Interviewer: How does a binder grip a surface where greasy side chains lie among acidic ones? Our target is a predicted bacterial nucleotidyltransferase, and our binder is a nanobody.

The target sequence: MEIIDQIISVLEGVEGLKLAIIYGSAVTGTMRGDSDVDIAVLFNHVLDAEQKIELSRLLAQTLRRDVDLVDLAELSGTILKQILCKGRVVIKKDLQALANLYKRMIYNQTDMMPYVIRTLEQRQQRFING

The starting nanobody: QVQLQESGGGLVQAGGSLRLSCAASGRLFLLTAMGWFRQAPGKEREFVATVLIANGRPVYADFVKGRFTLSRDNAKNMVYLQMNSLKPEDTAVYYCGAKLPIRGPKDPSRYDYWGQGTQVTVSS

Folding the sequences together gives this model.
Amino acid sequence: MEIIDQIISVLEGVEGLKLAIIYGSAVTGTMRGDSDVDIAVLFNHVLDAEQKIELSRLLAQTLRRDVDLVDLAELSGTILKQILCKGRVVIKKDLQALANLYKRMIYNQTDMMPYVIRTLEQRQQRFING
Amino acid sequence: QVQLQESGGGLVQAGGSLRLSCAASGRLFLLTAMGWFRQAPGKEREFVATVLIANGRPVYADFVKGRFTLSRDNAKNMVYLQMNSLKPEDTAVYYCGAKLPIRGPKDPSRYDYWGQGTQVTVSS
Repeated sequence: MEIIDQIISVLEGVEGLKLAIIYGSAVTGTMRGDSDVDIAVLFNHVLDAEQKIELSRLLAQTLRRDVDLVDLAELSGTILKQILCKGRVVIKKDLQALANLYKRMIYNQTDMMPYVIRTLEQRQQRFING
Repeated sequence: QVQLQESGGGLVQAGGSLRLSCAASGRLFLLTAMGWFRQAPGKEREFVATVLIANGRPVYADFVKGRFTLSRDNAKNMVYLQMNSLKPEDTAVYYCGAKLPIRGPKDPSRYDYWGQGTQVTVSS
């Protein structure tokens, strides 16, 4: 509870943030006092190494815990599925970005990936244009 | 790792106008607000106006009453304070501040970076 509020206080005002998701022990209620905090984020750009270090340091300093920070833009396969299916979305500024991540998760599990992507892009375009 | 440089202060007669500028440089990735505070001799630093960087929304102190307008040039990392209808009680050193966490955008103790200040003097 306090940890989630602290994460929100650090992240919600940062320019370019689209999503923040916590996962692992912080979500399952099994977190011990010395456990790392697992945080996934998505920005309007792919984070470079220095930005990841800066953000991880600020979060760790605020939480007084080690933080494992990952960029959702770089993830696929099993780790993306774990985060989306078992994680808790704590900041959701861009619903379309979240939907696109779910589409990517589904695409990773089908042999018909090209057909699914094309169909979803056409529906997405109609939704945006009206 | 953030440097702030104010400019635009000076002497003006009551009823006049000034525009203050603040240029930010350095590692700006995690800033959540930039804004203005002021301090008259013998008084505590008080909030004037700030902009929330993520959405561009300005927040003003009650005493502003529409006399001051805050704007931001995102491309140049500049924040401007247009001060109109100036009064002698507006006389102070005006400081540009920037902060990381969003909570407490009016609280000077929660700002992480400050400029050196620019003097504004309003004569009667």

Designer: It has to cover the hydrophobic patch without stranding charges away from water. All structures and binding effects here come from computation, not measurement. Numbering runs sequentially along each chain, without an antibody scheme.

Interviewer: The binder's Ile53, in CDR2, rests against target Glu15. Does p.Ile53Arg bring stronger predicted binding than the start?

Designer: No, predicted binding weakens greatly, so the start stays. Arginine beside glutamate sounds attractive, but no reliable pose emerges to explain the loss.

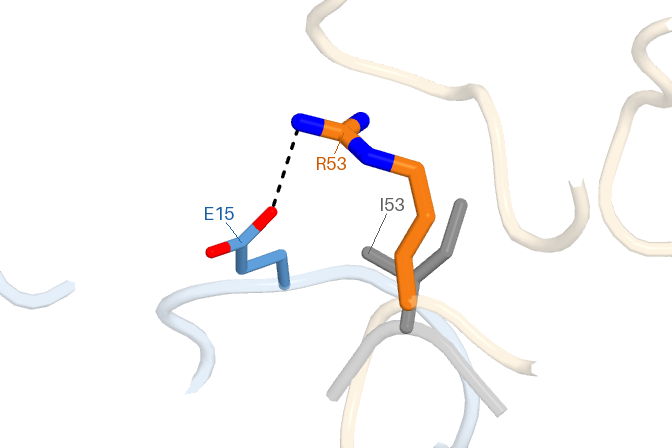
The change p.Ile53Arg near target Glu15, with the old side chain gray, the new one orange and target residues blue. These views use one predicted model apiece and draw its polar contacts as dashes; some don't hold up in repeat predictions, and the text doesn't count them.

Interviewer: In CDR1, Arg27 forms salt bridges with target Glu50 and Glu54. In CDR3, Ile102 touches target Gly13, and Arg103 target Ser9. Are p.Arg27Ser, p.Ile102Ala and p.Arg103Pro together a gain or a loss?

Designer: A predicted gain, making this the running best. Ser27 hydrogen-bonds to target Glu54, while Ala102 and Pro103 make no lasting contact. These contacts don't explain the improvement.

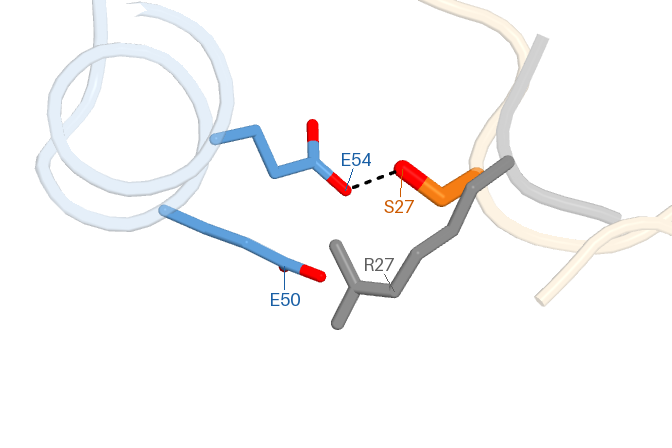
The change p.Arg27Ser with target Glu50 and Glu54.

Interviewer: CDR1's Thr32 lies against the target's loop at Gly13 and Val14. With p.Thr32Glu, does the binder become less sticky?

Designer: Yes, far less sticky in the prediction, so Thr32 stays. No pose is trustworthy, but a longer, charged side chain may fit poorly against a loop already carrying acids.

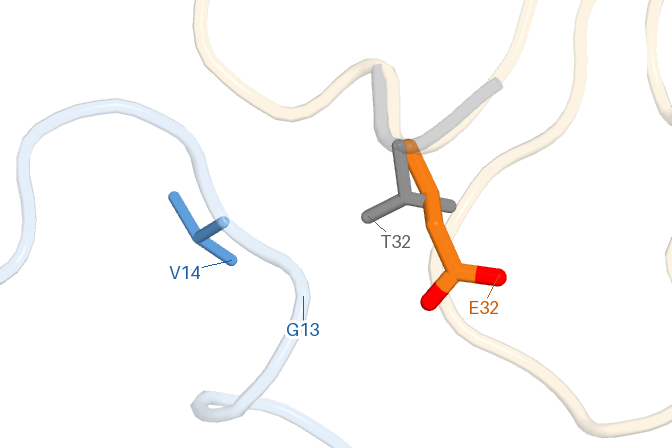
The change p.Thr32Glu with target Gly13 and Val14.

Interviewer: CDR1's Phe29 nestles against target Phe43, Leu47 and Gln51, and CDR2's Ala54 against target Gly13. Are p.Phe29Ser and p.Ala54Phe expected to increase affinity?

Designer: No, a large decrease is expected, and neither is kept. The binder's placement becomes uncertain. Losing an aromatic anchor, crowding the target's loop, or both could be responsible.

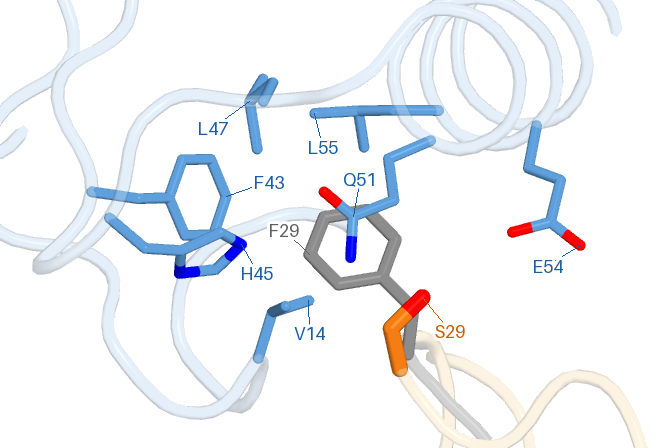
The change p.Phe29Ser, overlaid on the earlier design's pose, near target Phe43, Leu47 and Gln51.

Interviewer: Thr32 meets target Gly13 and Val14, and Ile53 target Glu15. With p.Thr32Val and p.Ile53Arg, does the binder hold on as well as before?

Designer: No, it is predicted to hold less well, and both are dropped. Val32 keeps only the Gly13 contact. Arg53 forms a salt bridge with target Glu15, but the binder's framework Arg72 loses its own, so one bridge apparently just replaces another.

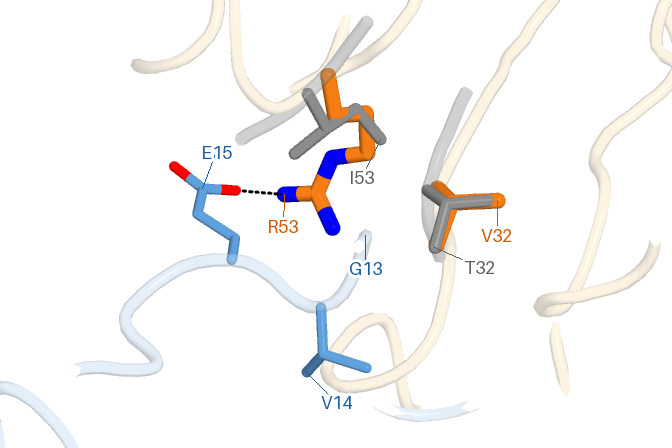
The changes p.Thr32Val and p.Ile53Arg with target Gly13, Val14 and Glu15.

Interviewer: CDR3's Ser109 has no consistent contact with the target. Does p.Ser109Glu bring stronger binding than the running best?

Designer: No, predicted binding is about the same, and serine stays. Glu109 doesn't engage the target either, which probably explains the indifference.

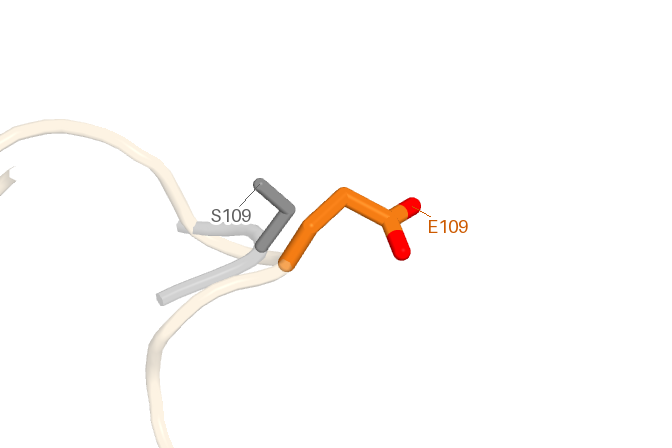
The change p.Ser109Glu, with no target residue near enough to draw.

Interviewer: Ser27 hydrogen-bonds to target Glu54, and CDR3's Pro101 sits against target Val10 and Leu58. Is p.Ser27Thr with p.Pro101Ala a gain or a loss?

Designer: A large predicted loss, so both are discarded. Removing the proline ring might alter packing or loop shape, but without a dependable pose or separate changes, the cause stays open.

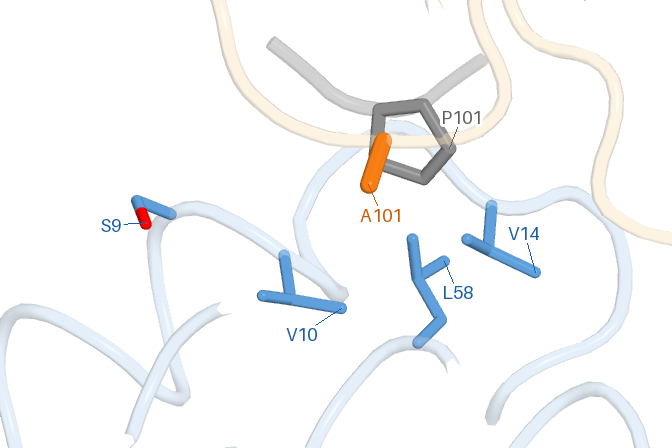
The change p.Pro101Ala with target Ser9, Val10, Val14 and Leu58.

Interviewer: Take Ser27 again, bonded to target Glu54, and Ala54, against target Gly13. Do p.Ser27Ala and p.Ala54Leu make the binder less sticky?

Designer: Yes, much less sticky as modelled, and neither carries forward. No convincing pose appears. Alanine cannot make serine's side-chain hydrogen bond, and leucine may be too bulky at 54, as phenylalanine may be.

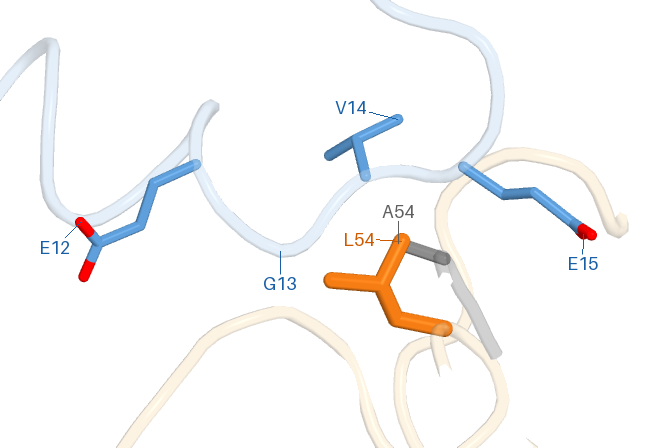
The change p.Ala54Leu with target Glu12, Gly13, Val14 and Glu15.

Interviewer: Is p.Ile53Trp, replacing the side chain that leans on target Glu15, expected to increase affinity?

Designer: No, a large decrease is expected, so isoleucine remains. Trp53 only grazes Glu15, and binder Thr32 loses contact with target Val14. The big ring seems to disturb the neighbouring fit.

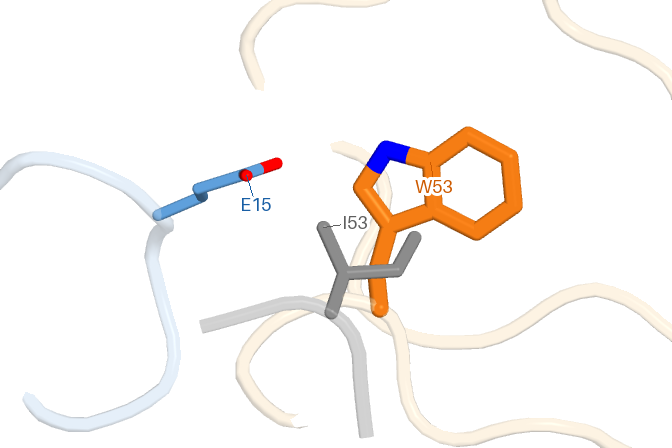
The change p.Ile53Trp with target Glu15.

Interviewer: Ser27 still bonds to target Glu54, and Pro101 touches target Val10 and Leu58. With p.Ser27Arg and p.Pro101Leu, does the binder hold on as well?

Designer: No, its predicted hold is weaker, and the running best stands. Arg27 forms salt bridges with target Asp48 and Glu50, and Leu101 keeps proline's partners, but the pose shifts. Binder Leu100 gains target Leu58, while binder Leu30 loses target Val14 and Leu58. That displaced packing may be the cost.

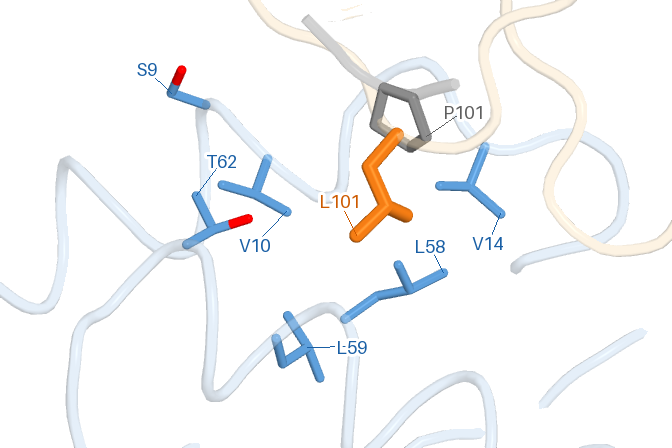
The change p.Pro101Leu among target residues including Val10, Val14 and Leu58.

Interviewer: Does p.Ser27Arg alone, replacing the serine bonded to target Glu54, bring stronger binding than the running best?

Designer: Yes, stronger binding is predicted, and this becomes the running best. The restored Arg27 lies against target Glu50 and bridges to both Glu50 and Glu54, so its reach and positive charge appear to suit this acidic helix. That also implicates Leu101 in the previous loss, and credits the earlier gain to Ala102 and Pro103 as a pair.

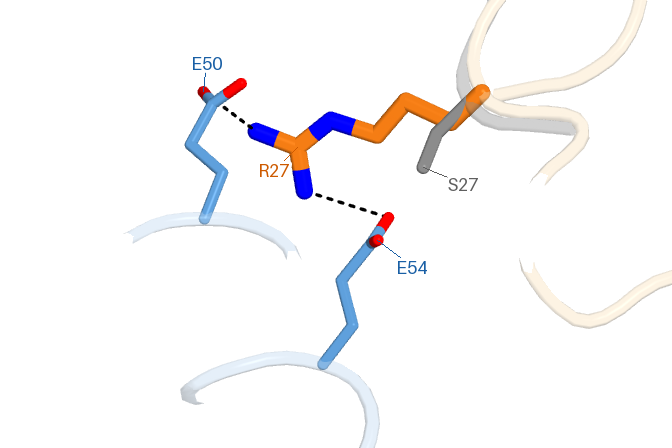
The change p.Ser27Arg with target Glu50 and Glu54.

Interviewer: Thr32 contacts target Gly13 and Val14, and Pro101 target Val10 and Leu58. Is p.Thr32Val with p.Pro101Gly a gain or a loss?

Designer: A large computed loss, and neither is kept. Val32 retains both contacts, Gly101 only brushes proline's partners, and binder Pro103 picks up target Ser9. Losing threonine's hydroxyl or proline's packing could matter, but this design cannot separate them.

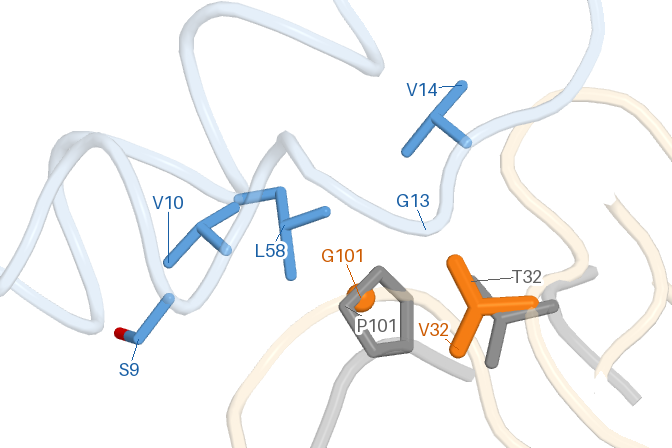
The changes p.Thr32Val and p.Pro101Gly with target Ser9, Val10, Gly13, Val14 and Leu58.

Interviewer: Ile53 meets target Glu15, Pro101 meets target Val10 and Leu58, and Ala102 has no regular partner. Do p.Ile53Arg, p.Pro101Gly and p.Ala102Leu make the binder less sticky?

Designer: Yes, far less sticky by prediction, so all are dropped. Arg53 forms a salt bridge with target Glu15, and Gly101 skims target Ser9 and Val10. Leu102 touches target Ser9 and Glu12, with a backbone-to-backbone hydrogen bond to Ser9. Added contacts don't guarantee improvement, and Arg53 is a suspect given its result alone.

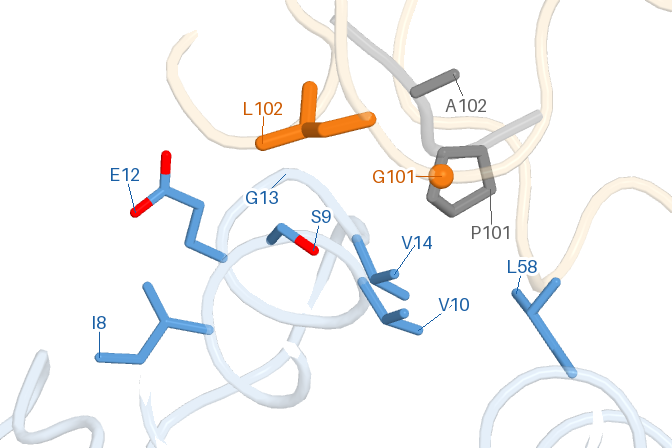
The changes p.Pro101Gly and p.Ala102Leu near target Ser9, Val10, Glu12 and Leu58.

Interviewer: Thr32 and Ile53 cover the target's loop from Gly13 to Glu15, while CDR3's Leu100 makes no stable contact. Are p.Thr32Val, p.Ile53Arg and p.Leu100Tyr expected to increase affinity?

Designer: No, a large decrease is expected, leaving the running best unchanged. Val32 touches target Gly13 but not Val14, Arg53 pairs with target Glu15, and Tyr100 scarcely reaches target Glu54. The first two changes also lose without tyrosine, so they plausibly contribute here.

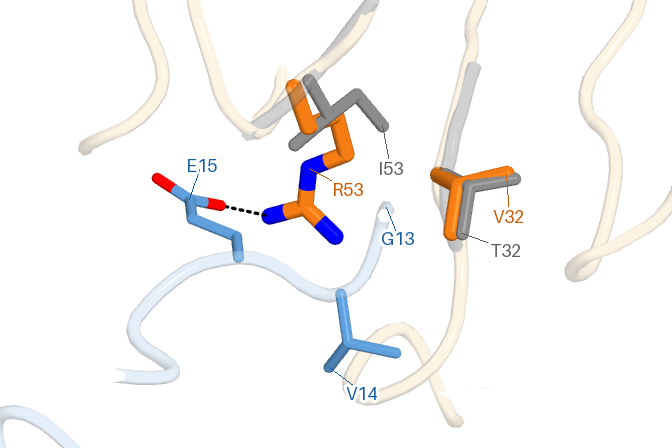
The changes p.Thr32Val and p.Ile53Arg beside target Gly13, Val14 and Glu15.

Interviewer: Leu100 lacks a steady partner, and Pro101 rests on target Val10 and Leu58. With p.Leu100Tyr and p.Pro101Gly, does the binder hold on as well as before?

Designer: Yes, and it is predicted to hold even better, so both are kept. Tyr100 settles against target Leu58, while Gly101 just brushes target Ser9 and Val10. Binder Ala102 gains a backbone-to-backbone hydrogen bond with target Ser9 and contact with Glu12, and binder Pro103 meets Ser9. Glycine may let the loop resettle while tyrosine takes over Leu58. Each also appears in losing designs, so neither earns the credit alone.

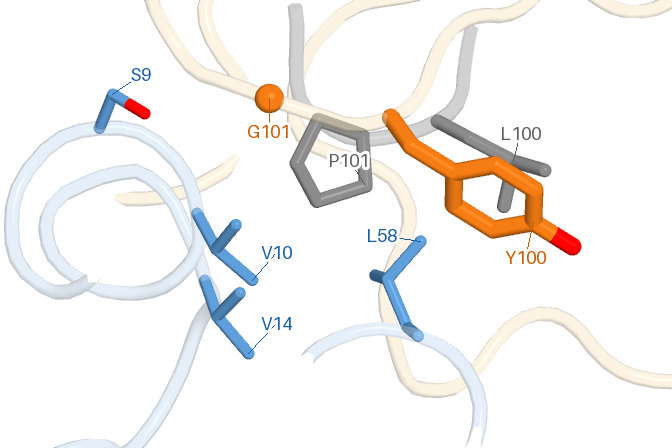
The changes p.Pro101Gly and p.Leu100Tyr with target Ser9, Val10, Val14 and Leu58.

Interviewer: Which design is best overall?

Designer: That one, which differs from the start by p.Leu100Tyr, p.Pro101Gly, p.Ile102Ala and p.Arg103Pro. Its predicted binding is far better than the start's, though confidence in the modelled interface is moderate.

Its sequence: QVQLQESGGGLVQAGGSLRLSCAASGRLFLLTAMGWFRQAPGKEREFVATVLIANGRPVYADFVKGRFTLSRDNAKNMVYLQMNSLKPEDTAVYYCGAKYGAPGPKDPSRYDYWGQGTQVTVSS

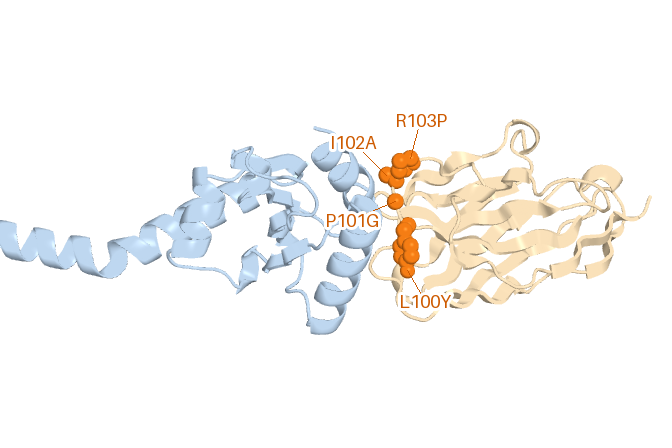
The whole final complex, with the target pale blue, the binder pale orange and side chains that differ from the start as orange spheres.

Interviewer: What does this target want from a binder?

Designer: The predictions favor a hydrophobic centre flanked by positive charges. Binder Phe29 covers target Phe43, Leu47 and Gln51, and binder Leu30 covers target Val14, Glu54, Leu55 and Leu58, though neither is tested alone. Arginine beats serine at 27, pairing with target Glu50 and Glu54 despite the target's nearby Arg57, while binder Arg72 pairs with target Glu15.

Against the target's loop from Gly13 to Glu15, they favor modest, uncharged side chains: Thr32, Ile53 and Ala54. In CDR3, they favor aromatic Tyr100 together with flexible Gly101, then compact Ala102 and Pro103 beside target Ser9.

They argue against glutamate at 32, arginine or tryptophan at 53, and leucine at 101. Valine at 32 and bulk at 54 also look worth avoiding, though both appear only alongside other changes.